Editing a minibinder against a pyridoxamine 5'-phosphate oxidase family protein

The starting design is a helical minibinder of 91 residues, modelled on a pyridoxamine 5'-phosphate oxidase family protein from Bacillota.

Target sequence: MRRRDREIKEFNEILQVILDCDSLVLGLNDEGYPYLVPLNFGMDIEDGQLYLYFHCAKEGKKLDLIQKDNRATFEMDRAHQLVLNDEKMSCTMEYESVTGKGFIEIVSEDKKIKGLKILMKHYHVSEFPFSLKPVKNTTVFRLKVIELKGKRRKVSVK

Starting binder: MNSDERLKEALRMLRELEKKAGDDEEAKKSLKEFIKFVKEDPEGEAAKEARRFLRFFQFNADDDEFKAISFVILLGALRRIMERHLRRRRQ

This is the structural model for those sequences.
């Protein structure tokens, strides 16, 4: 009952929480402990499949781990509000969160600019003073999401 | 670190981003507006959200193209934070 009353059941509501988040923490497999990295992301749906898009440098621990095991998890959250009720002597943290898992894919060079535009769209960046040119020292990767769970805790909504 | 020290750190980071904007006057304008917005209510939710976001964001790339893309995304995120809280004030 506790976990079910916080569950966001509607897919479109979960998508709205994702759209309202600014960053997520990506979890990668690192020999028995998860390697956690906070990342900016973009969201796209292709033929009913949810993808989360990221960028990084051409080299680094993230890419090394992805090549060994492309399974990943993520968590994002927002709207934290501490609500105090002095009459009941209670304290509740409100929040919204999304967790999930899937498989990481490196975005091919011919689709890299599209991936960067998906990233920038999340932050309402359609045009910026900086010219977007092909960037050879940036890697774009995406998470093909196979499981998605949303949670929300709100104090009595009237 | 207390909340005053955290705010000073965040403002320092925002001013460093302003310097890194170089000749990009739109980026500088956006950062100046955000800095002013945060200073008007340093204990408000916008300032707290900005500090939390800046703490997660790393801008230490040695590649100019990667750094430029990361900078654009960061400016977009800060603008989103400001716009959310301005909407709340008008309501």
């Amino acid at each position: 009952m506790r976990r079910r009353d916080r569950e966001i059941k509607e897919f479109n509501e979960i998508l709205q929480v994702i759209l309202d988040c600014d960053s997520l923490v990506l979890g990668l497999n690192d020999e028995g402990y998860p390697y956690l990295v906070p990342l900016n992301f973009g969201m796209d749906i292709e033929d009913g499949q949810l993808y989360l898009y990221f960028h990084c440098a051409k080299e680094g621990k993230k890419l090394d781990l992805i090549q060994k095991d492309n399974r990943a998890t993520f968590e994002m959250d927002r709207a934290h509000q501490l609500v105090l009720n002095d009459e009941k002597m209670s304290c509740t943290m409100e929040y919204e969160s999304v967790t999930g898992k899937g498989f990481i894919e490196i975005v091919s060079e011919d689709k890299k600019i599209k991936g960067l535009k998906i990233l920038m769209k999340h932050y309402h960046v359609s045009e910026f003073p900086f010219s977007l040119k092909p960037v050879k020292n940036t890697t774009v990767f995406r998470l093909k999401v196979i499981e998605l769970k949303g949670k929300r805790r709100k104090v009595s909504v009237k | 670190m207390n909340s005053d020290e955290r705010l000073k750190e965040a403002l320092r980071m925002l001013r460093e981003l302003e310097k890194k904007a170089g000749d990009d006057e739109e980026a500088k304008k956006s950062l100046k507006e955000f800095i002013k917005f945060v200073k008007e209510d340093p204990e408000g939710e916008a300032a707290k959200e900005a500090r939390r976001f800046l703490r997660f964001f790393q801008f230490n790339a040695d590649d100019d193209e990667f750094k430029a893309i990361s900078f654009v995304i960061l400016l977009g995120a800060l603008r989103r934070i400001m716009e959310r809280h301005l909407r709340r004030r008008r309501q």

Binder helix 4 makes most of the contacts. Its Phe66, Ile69, Val72 and Ile73 cover a largely hydrophobic stretch of the target that includes His55, Leu116, Leu119, Met120, Tyr123 and Phe128. Further along, Arg80 and Arg84 form salt bridges with target Asp22. From helix 3, Phe53 rests against that same aspartate and Phe56 against target Pro38.

Every structure and outcome here is computed, with a score from a predictive model standing in for an experiment. Each variant is compared with the parent, the best design up to that point.

1. H85Q is inferior by the score. Binder His85, on helix 4, has no lasting contact with the target, and the glutamine variant cannot be placed reliably. The contacts do not explain the loss.

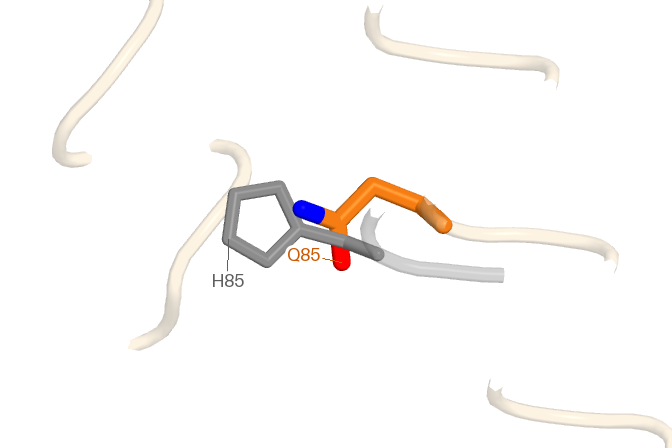
H85Q laid onto the parent's pose, with the old side chain gray and the new one orange; target residues, blue in these close-ups, are too distant to appear. The close-ups each come from a single predicted structure, whose polar contacts are dashed; a bond that most other predictions lack is treated as absent in the text.

2. F57L + L75Y is predicted to weaken binding. In the parent, Phe57 on helix 3 only grazes target Asn40, and Leu75 on helix 4 makes no steady contact. The variant's pose is uncertain, and either the smaller leucine or the bulkier tyrosine could be responsible.

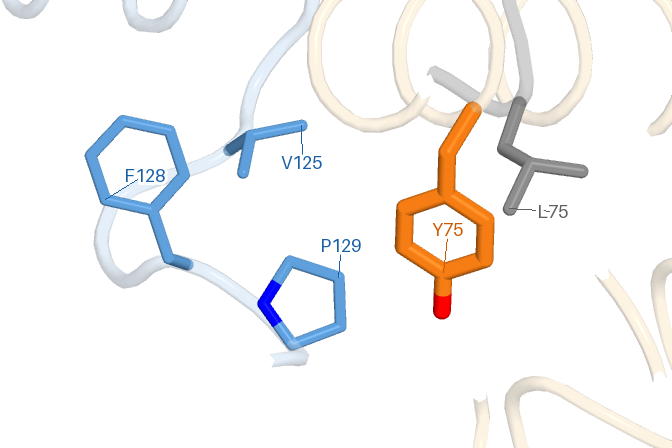
L75Y with target Val125, Phe128 and Pro129.

3. D24E is expected to help. Position 24 lies on binder helix 2 and has no stable target contact as either aspartate or glutamate. Elsewhere, binder Glu65 gains a hydrogen bond to target Asn137. Glutamate generally suits a helix better than aspartate, so the benefit may come indirectly through the binder's fold. D24E is carried forward.

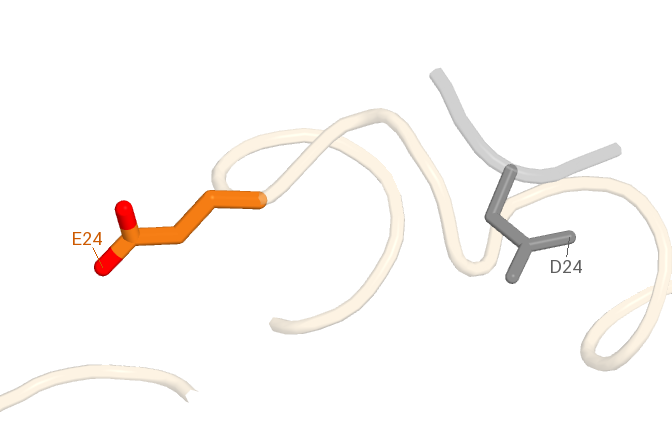
D24E with the old binder laid onto the new pose and no target residue near enough to draw.

4. With R80F, predicted affinity is much lower. Binder Arg80 hydrogen-bonds to the backbone of target Leu19, Asp20, Cys21 and His122, pairs with Asp22 and lies against Tyr123. Phenylalanine offers neither hydrogen-bond donors nor charge, which probably explains why no dependable pose emerges.

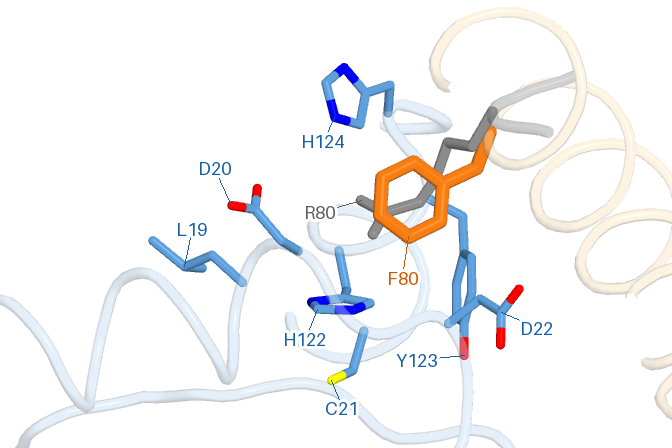
R80F with target Leu19, Asp20, Cys21, Asp22, His122 and Tyr123.

5. A77V + R80M is expected to hurt. Binder Ala77 sits against target Tyr123, where a branched valine needs more room. Methionine keeps much of Arg80's reach but cannot supply its salt bridge or backbone hydrogen bonds. The model does not settle on a pose, and the two effects cannot be separated.

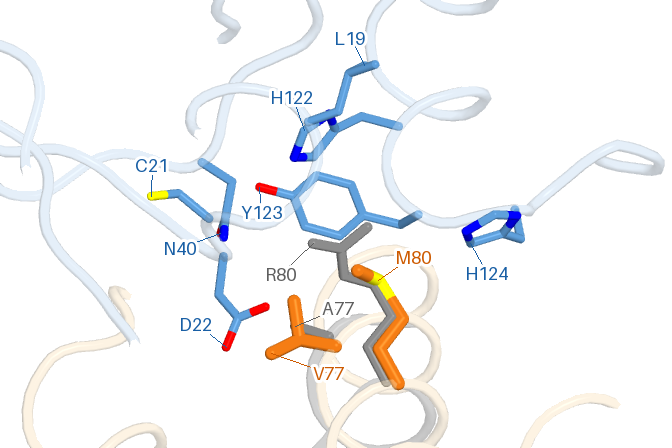
A77V + R80M with target Leu19, Cys21, Asp22, Asn40, His122 and Tyr123.

6. A77Y is far inferior by the score. A large ring replaces the methyl group that touches target Tyr123, and the complex is no longer predicted with confidence. The likely reason is that helix 4 runs too close to the target here to admit a bulky side chain.

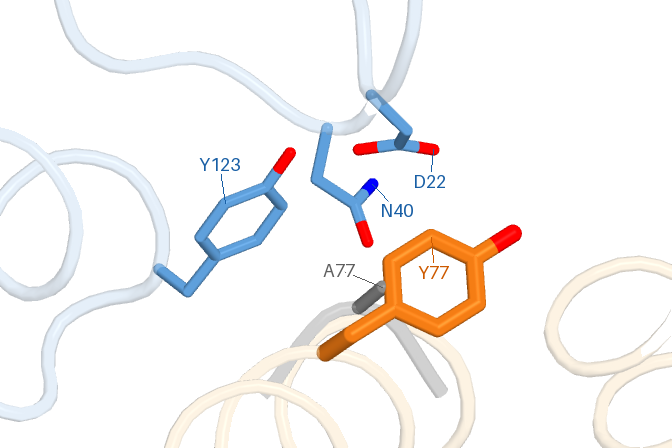
A77Y with target Asp22, Asn40 and Tyr123.

7. I69G + G76A is predicted to weaken binding sharply. Binder Ile69 nestles among target His55, Leu116, Met120, Phe128, Pro134, Val135 and Thr138, while Gly76 just brushes Tyr123. The variant has no trustworthy pose. Glycine at 69 would empty a hydrophobic pocket and loosen the helix, making it the stronger suspect, although the added methyl at 76 may contribute.

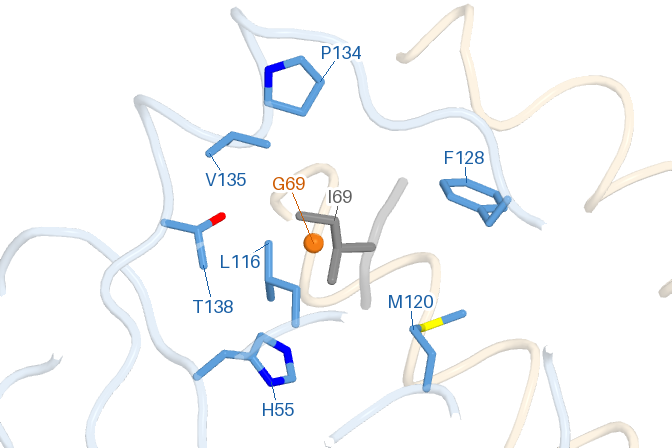
I69G with target His55, Leu116, Met120, Phe128, Pro134, Val135 and Thr138.

8. For R80Q + I81T, predicted affinity is lower. Glutamine can donate hydrogen bonds, but it is neutral and shorter than Arg80, so it is unlikely to hold both target Asp22 and the surrounding backbone. Binder Ile81 has only a marginal contact with Asp22. The docking becomes uncertain, which fits the other replacements of Arg80, though a role for the threonine cannot be excluded.

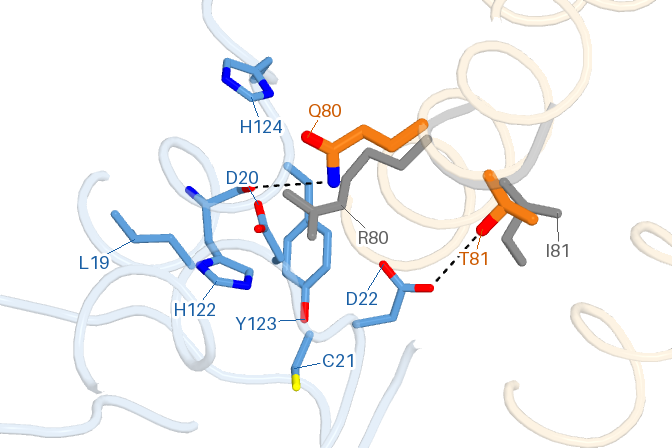
R80Q + I81T with target Leu19, Asp20, Cys21, Asp22, His122 and Tyr123.

9. R79I is expected to hurt. Binder Arg79 hydrogen-bonds to the backbone of target Tyr123, whereas isoleucine finds no lasting partner. Binder Phe59 gains contact with target Pro38, but the bond from Glu65 to target Asn137 disappears. The lost polar contacts appear to outweigh the new packing.

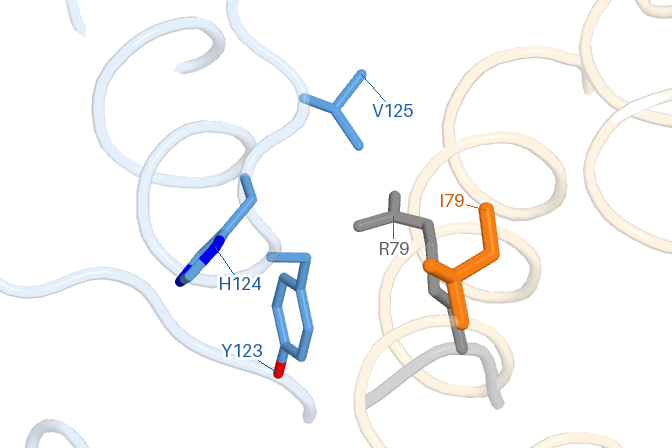
R79I with target Tyr123, His124 and Val125.

10. F56I is superior by the score. On helix 3, Phe56 touches target Ser23 and Pro38; isoleucine keeps only Pro38, while binder Phe57 now settles against target Asn40. The smaller hydrophobic side chain may let the helix seat better on the target. F56I joins D24E in the parent.

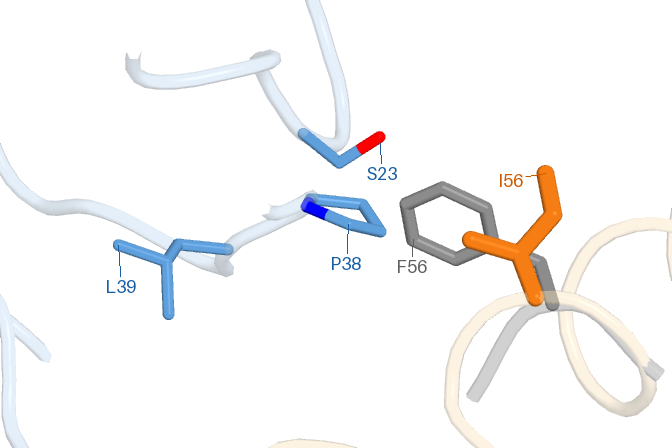
F56I with target Ser23, Pro38 and Leu39.

11. With F53W + G76P, predicted affinity falls steeply. Tryptophan enlarges the ring that binder Phe53 presents to target Asp22. Proline replaces Gly76 in the middle of helix 4, near target Tyr123, where it would remove a backbone hydrogen bond and could kink the main binding helix. No reliable placement results, and either edit could account for that.

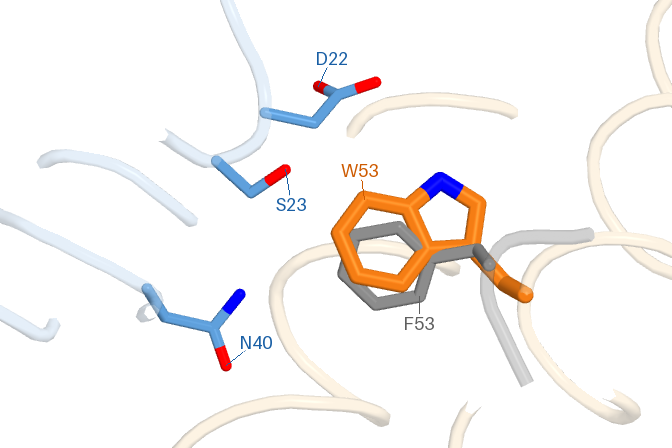
F53W laid onto the parent's pose, with target Asp22, Ser23 and Asn40.

12. R80F, now made on the parent carrying F56I, is again far inferior by the score. Arg80 still ties target Asp22 to the backbone of Leu19, Asp20, Cys21 and His122, and the phenylalanine variant again lacks a convincing pose. The change on helix 3 does not seem to relieve the dependence on this arginine.

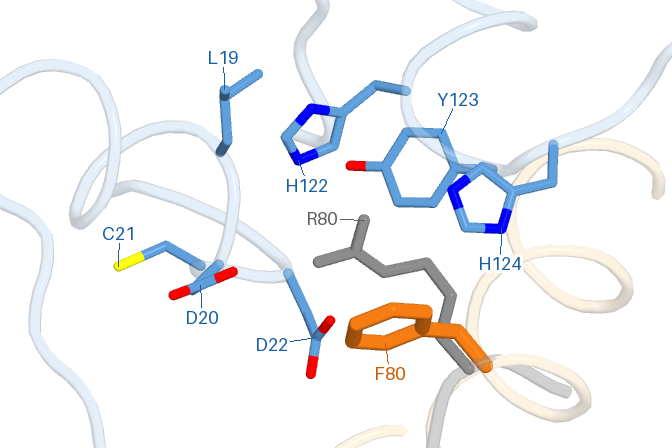
R80F laid onto the parent's pose, with target Leu19, Asp20, Cys21, Asp22, His122 and Tyr123.

13. F53Q + F57Y is predicted to strengthen binding greatly. Binder Phe53 holds a nonpolar ring against the charged target Asp22, whereas Gln53 hydrogen-bonds to Ser23 and Asn40. In this parent Phe57 lies across target Ser23, Pro38, Leu39 and Asn40, but Tyr57 keeps no steady contact. Binder Ile56 also picks up target Leu39, and Arg80 picks up His124. Matching an amide to polar loop residues is a plausible source of the gain, though neither edit is tested alone. Both are carried forward.

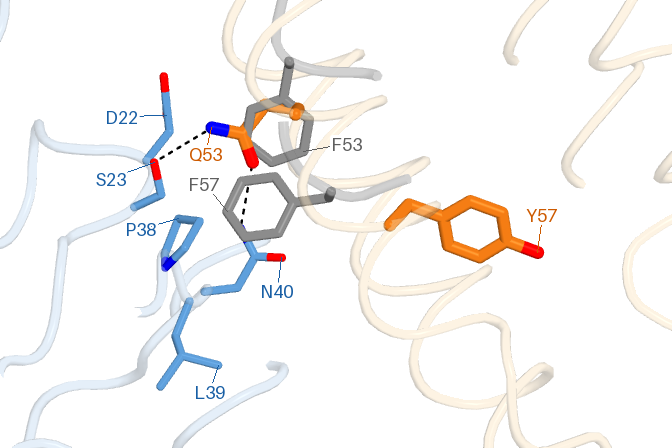
F53Q + F57Y with target Asp22, Ser23, Pro38, Leu39 and Asn40.

14. Predicted affinity is lower with F66D. Binder Phe66 covers target His55, Cys56, Ala57 and Thr138, while aspartate touches only Pro134. The hydrogen bond from binder Ser70 to target His55 is lost as well. A short, charged side chain apparently cannot stand in for the ring's broad packing surface.

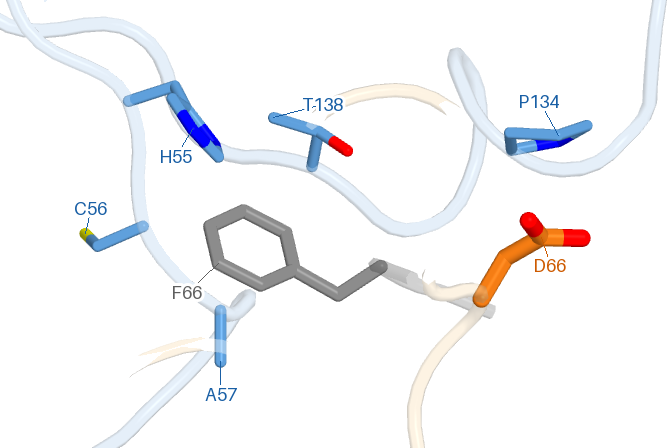
F66D with target His55, Cys56, Ala57, Pro134 and Thr138.

15. Q53N is inferior by the score. Asparagine keeps the amide but is one methylene shorter, and it merely skims target Asp22 and Asn40 where Gln53 bonds to Ser23 and Asn40. Binder Arg80 also loses its bond to the backbone of target Cys21. This suggests that reach matters at position 53 as well as polarity.

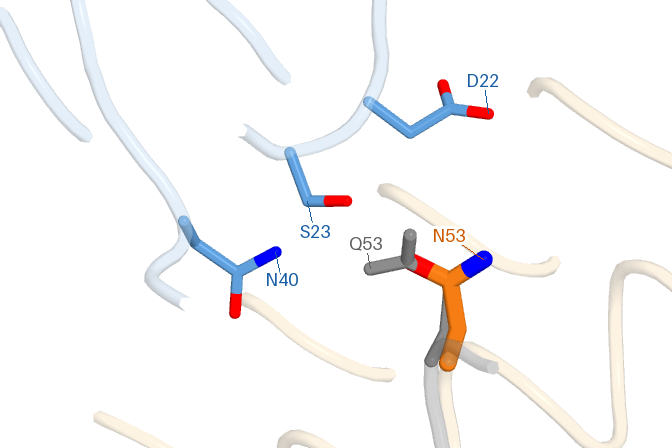
Q53N with target Asp22, Ser23 and Asn40.

The best design is variant 13, which carries D24E + F53Q + F56I + F57Y. It is far superior to the start by the score, and its interface is modelled with confidence.

Final binder: MNSDERLKEALRMLRELEKKAGDEEEAKKSLKEFIKFVKEDPEGEAAKEARRQLRIYQFNADDDEFKAISFVILLGALRRIMERHLRRRRQ

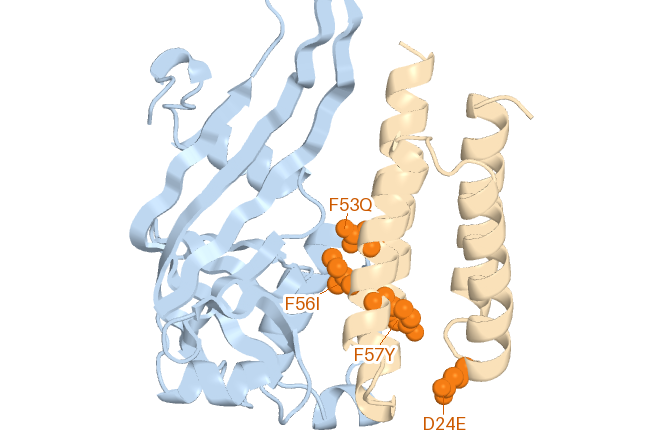
The final complex, with the target pale blue, the binder pale orange and the side chains that differ from the start as orange spheres.

Against this target, the predictions favor a helix with both a charged anchor and a hydrophobic face. The anchor is binder Arg80, which pairs with target Asp22 and bonds to the nearby backbone; every variant that replaces it fares worse. Arg79 adds bonds to the backbone of target Tyr123 and His124. The hydrophobic face calls for a large side chain such as Phe66 beside target His55, and probably for Ile69 in the pocket by Leu116, Met120 and Phe128. Binder Val72, Ile73 and Arg84 also contribute contacts, but are untested.

On helix 3, the predictions prefer isoleucine to phenylalanine at 56, against target Pro38. At 53 they favor an amide long enough to reach target Ser23 and Asn40, with Gln53 tested alongside Tyr57. Away from the interface, glutamate is preferred to aspartate at 24, and histidine to glutamine at 85. They disfavor bulk at 77 beside target Tyr123, aspartate at 66 and the loss of the arginine at 79 or 80. Paired edits also caution against introducing glycine or proline into helix 4.